A binder for this site on a glutaredoxin from Gammaproteobacteria had to cover exposed hydrophobic side chains while accommodating the charged residues and backbone polar groups among them. The site centered on a loop, with a helix on one side and a strand on the other, and the binder was an antibody Fv. All structures were modeled and all effects on binding were estimated, with no experimental test.

Target sequence: MKNIKVLGSGCANCRKTCQVIEEVAFDAGETIQLEKVDAIEEIARYGILRTPGVVMDGKVVHSGGVPEREKVAQWFAHH

Starting Fv: VH: EVQLVQSGAEVKKPGSSVKVSCKASGYTETKFAASWVRQAPGQGLEWMGVIDTRFDEINYAQKFQGRVTITADESTSTAYMELSSLRSEDTAVYYCARFVTRGGHLSTYWGQGTLVTVSS VL: NFMLTQPHSVSESPGKTVTISCTRSSGSIGSDLLQWYQQRPGSAPTTVIYEFKRRMSGVPDRFSGSIDSSSNSASLTISGLKTEDEADYYCQSNDFEDPRLVFGGGTKLTVL

The predicted pose of the binder on its target:
């Protein structure tokens, strides 16, 4: 199971990002726990300049814009 | 402490280009994010664009789109800003600003500035 | 897109307290990180406050930052004013949605 945080202040792109991640995880047969993070001080701790940010298992893997499905698939391809 | 050292002042003719460098010294990460900000004489701070090498992202202010190119060399911890088709209103001090995460907090460090004078 | 508006100038006597405002035109002041920069004449800006209210290392505790949701603004407060505090002060937010830095127009502080 992968723990994923989507960092953002409740924007449309943050919601789309959650959707893309869930869809790709489903297609890959991956079990995920997805959390939306909108507290500004928590977002700042990850040092990103743009939302949506994506943190997978404690590591920032994305900052800015809705990630491409191919990029998200790469996050799940590495074991 | 992180220090940013920029390239020296330049005098340019209208229609030419200028490329300003900004090197971080001290102990630095390979990946970094930097913005370029300019200040015309007697004026405020004007954002030009940002590069974030951690995520291969570059964004430019609309006003400079098409004239500005921001690049980075991670191996030397150096950011570059190139402004083309210079005109007299581009006379300004050009600053780099680098974003640094320390102790779970994001802070900003500034270079010393580079005066670019555009005159005929 | 939002703008940050500051007063053009403020002045106050040594030893007194001054507050410089920074008002956000749309969206909440607390939605994006906000910094305060000091720029002395002839010098580069330096960070005095980041993340709304955190002092940069080496900045005296007479400098403080705050936000007020009801006026949708941030404030830089300088108590015990010294002549060395005479500078231009800028607020700046990181627009997380539209990746850009938004600067206020700057406030010239004169210490009489």
């Amino acid at each position: 199971m992968k723990n994923i945080k989507v960092l953002g202040s409740g924007c449309a792109n943050c919601r789309k990002t959650c959707q893309v991640i869930e869809e790709v995880a489903f297609d890959a047969g991956e079990t995920i726990q997805l959390e939306k993070v909108d507290a500004i001080e928590e977002i700042a701790r990850y040092g990103i300049l743009r939302t949506p940010g994506v943190v997978m298992d404690g590591k920032v893997v994305h900052s800015g814009g809705v990630p491409e499905r191919e990029k998200v698939a790469q996050w799940f391809a590495h074991h | 402490e992180v220090q940013l050292v920029q390239s020296g002042a330049e005098v340019k003719k209208p229609g030419s280009s200028v490329k300003v460098s900004c090197k971080a010294s001290g102990y630095t990460e390979t990946k970094f994010a930097a913005s370029w900000v300019r200040q015309a004489p007697g004026q405020g701070l004007e954002w030009m664009g940002v590069i974030d090498t951690r995520f291969d992202e570059i964004n430019y202010a609309q006003k400079f789109q098409g004239r500005v190119t921001i690049t980075a060399d991670e191996s030397t911890s150096t950011a570059y800003m190139e402004l083309s088709s210079l005109r007299s209103e581009d006379t300004a001090v050009y600053y780099c600003a680098r974003f640094v995460t320390r102790g779970g907090h994001l802070s900003t460090y500034w270079g010393q500035g580079t005066l670019v004078t555009v005159s005929s | 897109n939002f703008m940050l508006t500051q007063p053009h100038s403020v002045s106050e006597s040594p030893g007194k307290t001054v507050t410089i405002s920074c008002t956000r035109s749309s969206g909440s002041i607390g939605s994006d990180l906000l910094q305060w920069y000091q720029q002395r004449p002839g010098s580069a800006p330096t960070t005095v406050i980041y993340e709304f209210k955190r002092r940069m290392s080496g900045v005296p505790d007479r400098f403080s930052g705050s936000i007020d949701s009801s006026s949708n603004s941030a404030s830089l407060t300088i108590s015990g004013l010294k002549t060395e505090d005479e500078a231009d002060y800028y607020c700046q937010s990181n627009d997380f949605e539209d990746p850009r830095l938004v600067f206020g127009g700057g406030t010239k502080l004169t210490v009489l």

Below, binder residues are marked VH or VL and numbered sequentially along each chain, and unmarked residues belong to the target. Each candidate carried one substitution and was compared with the parent, the best design up to that point.

At the start, VH Ala33 and VH Phe99 lay against Leu49 in the target loop, VH Glu57 formed a salt bridge with Arg50, and VH Arg54 hydrogen-bonded to the Gly47 backbone. VH Phe55 covered the strand, while VL Leu33, VL Phe52 and VL Phe96 gathered around Ile40 in the helix.

VH A33L, in CDR-H1, had a neutral predicted effect and was not kept. Leucine touched Leu49 as alanine had. VH Val50 also reached Leu49 and VH Arg54 gained a hydrogen bond to the Tyr46 backbone, but VH Phe99 lost its Leu49 contact, so the gains and the loss may have canceled.

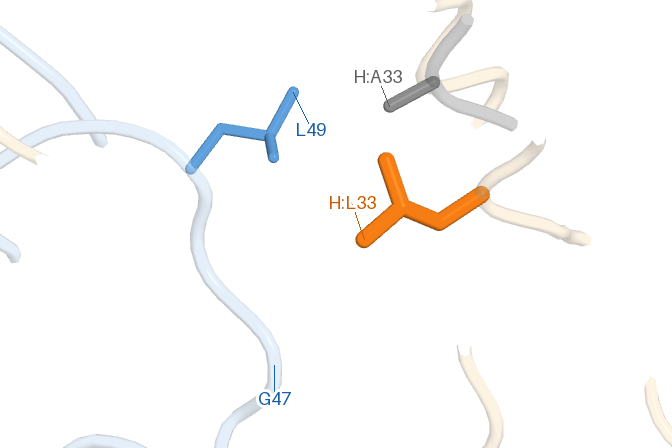
VH A33L beside Gly47 and Leu49, with the old side chain in gray, the new one in orange and target residues in blue. These views use one predicted model apiece and draw its polar contacts as dashes; the text follows the consensus of the predictions, so the two can differ.

For VL F96L, in CDR-L3, the predicted effect was positive, and this candidate became the parent. Phenylalanine had contacted Ile40, Ile43, Leu49, Arg50 and Thr51. Leucine gave up the two isoleucines but kept the loop contacts and the backbone-to-backbone hydrogen bond with Thr51, and its backbone made a second bond to that residue. The smaller side chain may have let the two loops settle together more favorably.

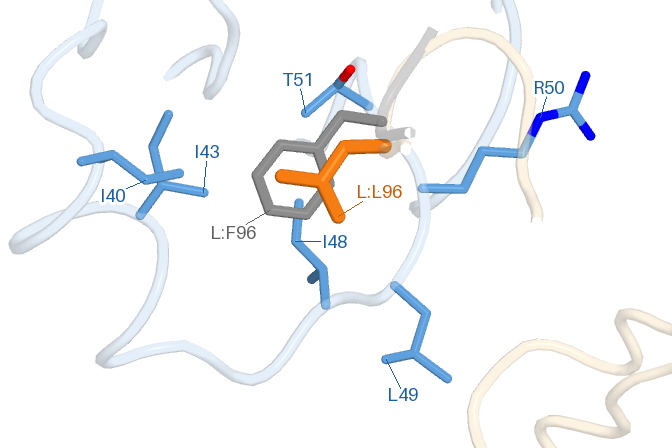
VL F96L among Ile40, Ile43 and the loop from Ile48 to Thr51.

VL G30K made no appreciable difference to the prediction, and the parent stood. Glycine at this CDR-L1 position only grazed Ile40, and lysine did no more, as might be expected at the rim of an interface. VL Leu96 lost its contact with Arg50 at no evident cost.

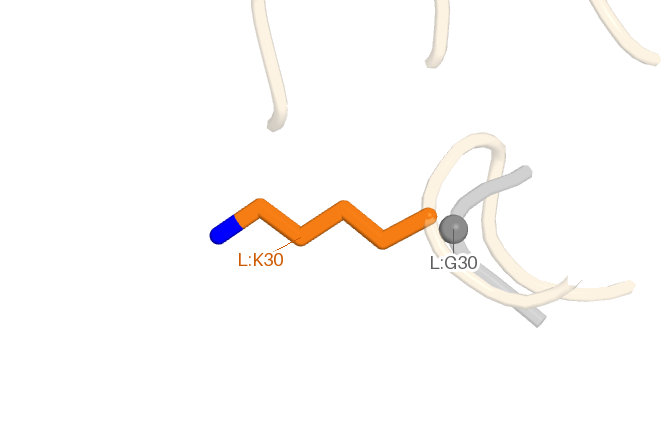
VL G30K, with no target residue near enough to be drawn.

The predicted effect of VH L106D was strongly negative. The CDR-H3 leucine had made only light contact with Ala44, Gly47 and Leu49, and the aspartate candidate could not be placed reliably. A carboxylate in these largely nonpolar surroundings would probably shed water without finding a compensating partner.

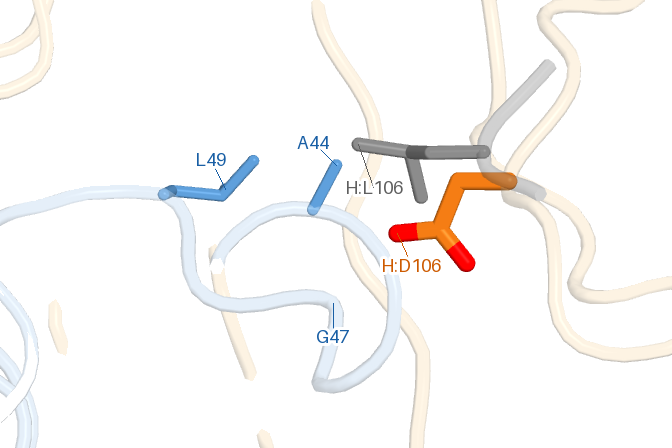
VH L106D near Ala44, Gly47 and Leu49.

VL L33I, in CDR-L1, was predicted to be neutral, so leucine stayed. Both isomers rested on Ile40 and Ala44, suggesting that this face of the helix was indifferent to where the side chain branched.

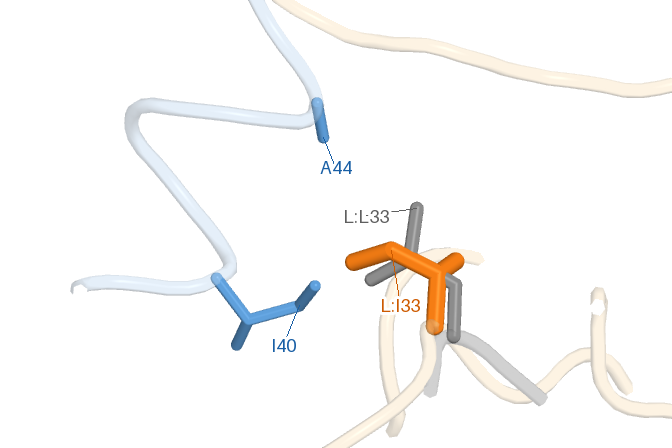
VL L33I against Ile40 and Ala44.

With VL P99K, in CDR-L3, came a large negative predicted effect. Proline had lain against Arg50, whereas lysine yielded no trustworthy model of the complex. A likely reason was the positive charge placed beside that arginine, which was already paired with VH Glu57.

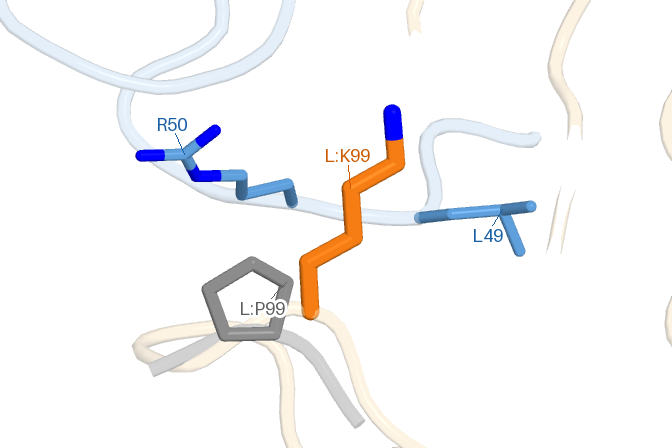
VL P99K next to Leu49 and Arg50.

VH F55S had a negative predicted effect. The CDR-H2 phenylalanine had spanned Val60, His62 and Ser63 on the strand. The arrangement with serine was uncertain, but so small and polar a side chain could hardly have covered the same surface.

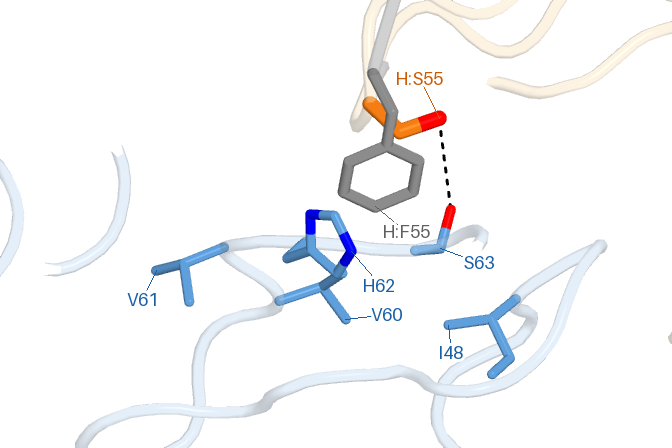
VH F55S by Ile48 and the strand region from Val60 to Ser63.

The prediction for VL L96R was negative as well. Leucine had fitted against Leu49, Arg50 and Thr51 while its backbone bonded to Thr51. No dependable contacts could be assigned to arginine, whose length and positive charge plausibly suited a spot next to Arg50 poorly.

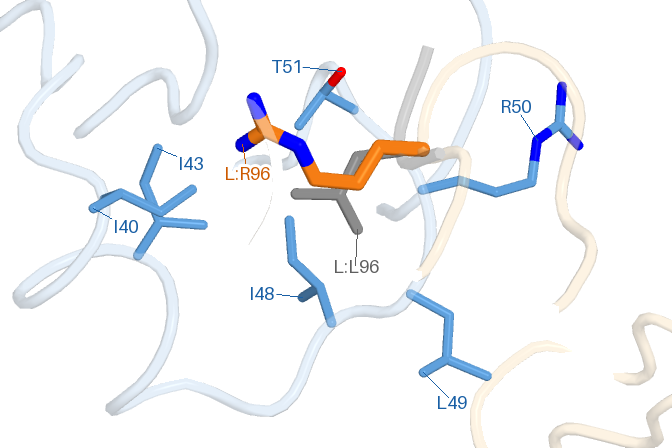
VL L96R with Ile40, Ile43, Leu49, Arg50 and Thr51.

In CDR-H2, VH R54L produced a negative predicted effect. Arginine had donated a hydrogen bond to the Gly47 backbone, which a leucine side chain cannot do. Loss of that bond was the simplest explanation, although the new complex was too uncertain to confirm it.

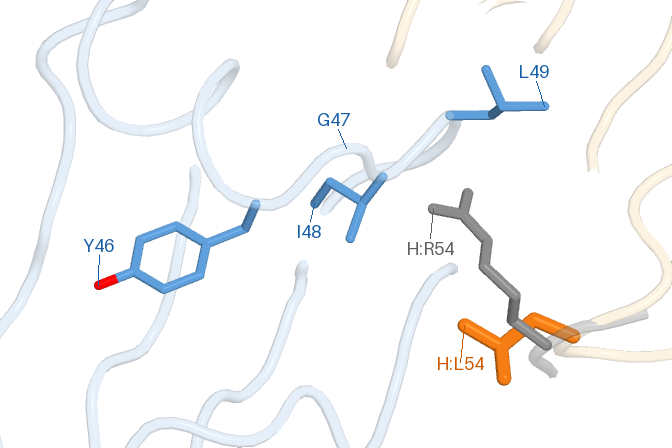
VH R54L alongside Tyr46, Gly47, Ile48 and Leu49.

Nearby, VH D52W was strongly negative in its predicted effect. Aspartate had scarcely reached Leu49, and tryptophan gave no well-defined binding geometry, so the contacts alone did not explain the size of the drop. The indole may have crowded the target loop, or the aspartate may have helped shape CDR-H2.

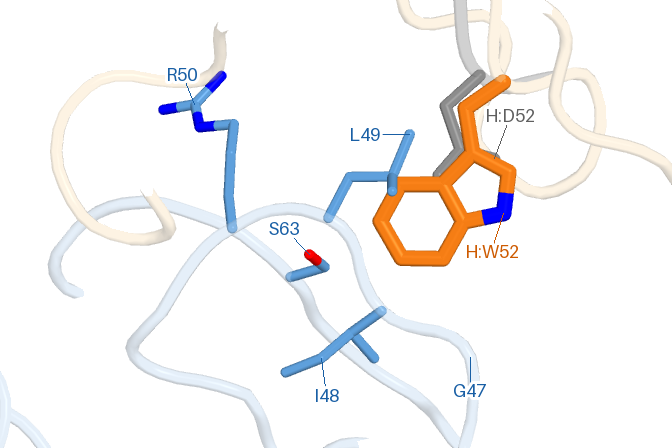
VH D52W near Ser63 and the loop from Gly47 to Arg50.

The charge reversal VL E51R, in CDR-L2, had a negative predicted effect. Glutamate had only brushed Ala44, and the position of the arginine candidate was unresolved. With Arg45 in the vicinity, less favorable electrostatics was a possible cause, though no salt bridge had been seen there.

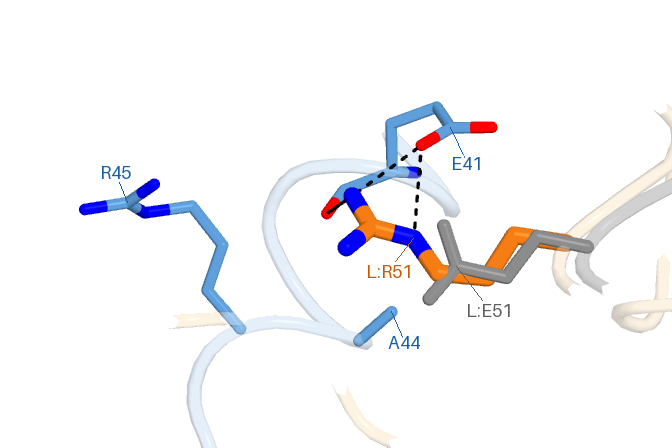
VL E51R facing Glu41, Ala44 and Arg45.

For VH F55N, the predicted effect was negative. Asparagine made a hydrogen bond to the Ser63 backbone in place of the ring's packing against Val60, His62 and Ser63, and VL Leu96 lost touch with Arg50. Taken with the serine result, this suggested that covering the strand was worth more than a polar contact with it.

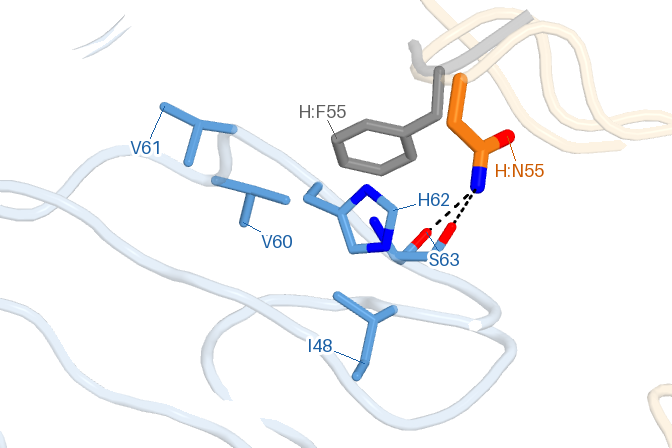
VH F55N beside Val60, Val61, His62 and Ser63.

VH T101H, in CDR-H3, had a positive predicted effect and joined VL F96L in the parent. Threonine had been at the limit of contact with Arg45 and Gly47. Histidine hydrogen-bonded to the backbone of both and lay against Tyr46 and Gly47. Its longer reach and polar, flat ring apparently suited the end of the helix, outweighing any cost of VL Leu96 parting from Arg50.

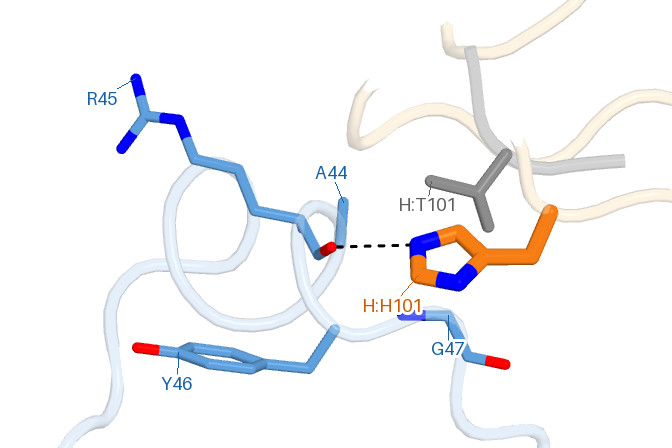
VH T101H with Ala44, Arg45, Tyr46 and Gly47.

The predicted effect of VL P99F was positive, and the substitution was carried forward. Proline had contacted only Arg50, while phenylalanine reached Leu49 too, although VL Leu96 lost its additional hydrogen bond to Thr51. Set against the lysine result, this implied that the position had room for a larger side chain and favored an uncharged, hydrophobic one.

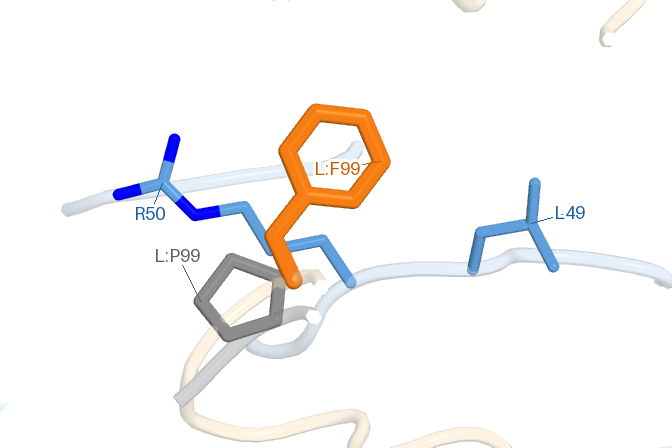
VL P99F next to Leu49 and Arg50.

On the other chain, VH F99I left the prediction essentially unchanged and was not adopted. Isoleucine maintained the CDR-H3 phenylalanine's contact with Leu49, so an aromatic ring seemed unnecessary there.

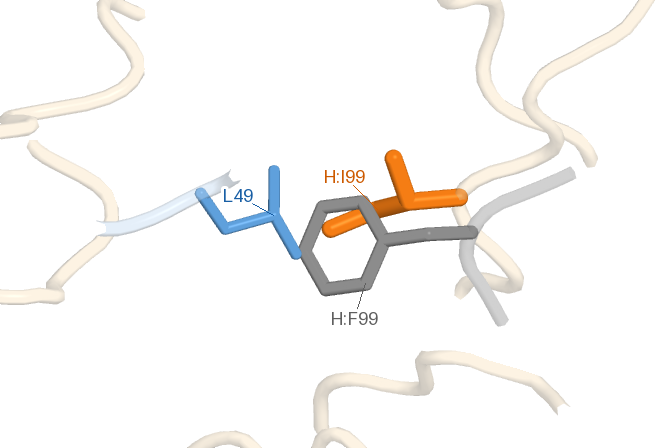
VH F99I against Leu49.

VL L33V had a neutral predicted effect, leaving the parent in place. The shorter valine held on to Ile40 but no longer reached Ala44, which suggested that the alanine contact contributed little.

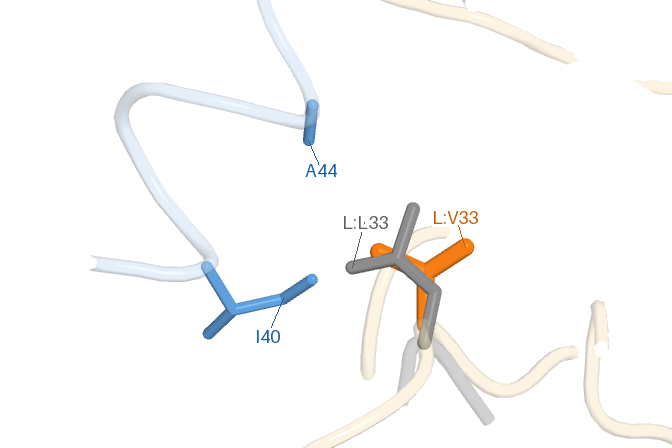
VL L33V near Ile40 and Ala44.

For VL L33M the prediction was also neutral, and leucine was retained. Methionine added Glu41 to the contacts with Ile40 and Ala44, but VL Phe52 came away from Ile40. The longer side chain appeared to redistribute the packing without improving it.

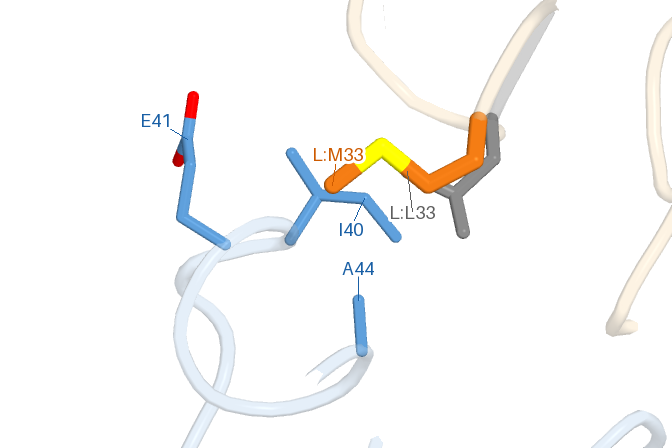
VL L33M with Ile40, Glu41 and Ala44.

The best design overall combined VL F96L, VH T101H and VL P99F. Relative to the start, their joint predicted effect was strongly positive, and the interface was modeled with confidence.

Final Fv: VH: EVQLVQSGAEVKKPGSSVKVSCKASGYTETKFAASWVRQAPGQGLEWMGVIDTRFDEINYAQKFQGRVTITADESTSTAYMELSSLRSEDTAVYYCARFVHRGGHLSTYWGQGTLVTVSS VL: NFMLTQPHSVSESPGKTVTISCTRSSGSIGSDLLQWYQQRPGSAPTTVIYEFKRRMSGVPDRFSGSIDSSSNSASLTISGLKTEDEADYYCQSNDLEDFRLVFGGGTKLTVL

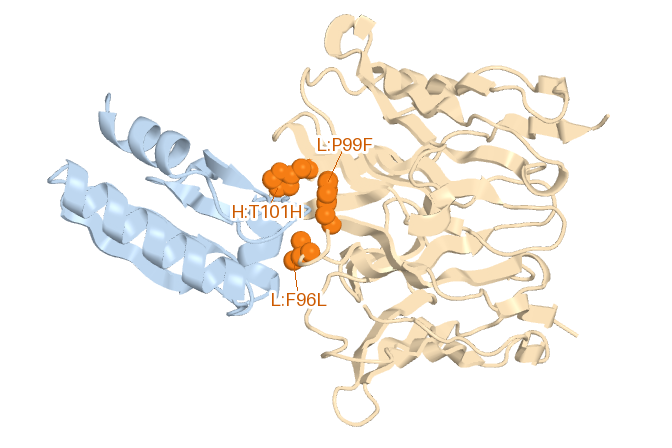
The whole final complex, with the target in pale blue, the binder in pale orange and the side chains that differ from the start as orange spheres.

The predictions favored a binder that surrounded Leu49 with hydrophobic side chains: leucine over phenylalanine at VL 96, with its backbone bonded to Thr51, phenylalanine over proline at VL 99, and either phenylalanine or isoleucine at VH 99. On the flanks, they favored phenylalanine at VH 55 across the strand, while leucine, isoleucine, valine and methionine served about equally at VL 33 against Ile40. The preferred polar contacts came from histidine at VH 101 and arginine at VH 54, bonded in the final model to the backbones of Arg45 and Gly47, respectively. The salt bridge from VH Glu57 to Arg50 persisted, although that position was never varied.

The predictions disfavored positive charge at VL 96 and VL 99 beside Arg50, arginine at VL 51, small polar residues at VH 55 and leucine at VH 54. Aspartate at VH 106 and tryptophan at VH 52 were strongly disfavored, so even positions that made little contact with the target could be sensitive to added charge or bulk.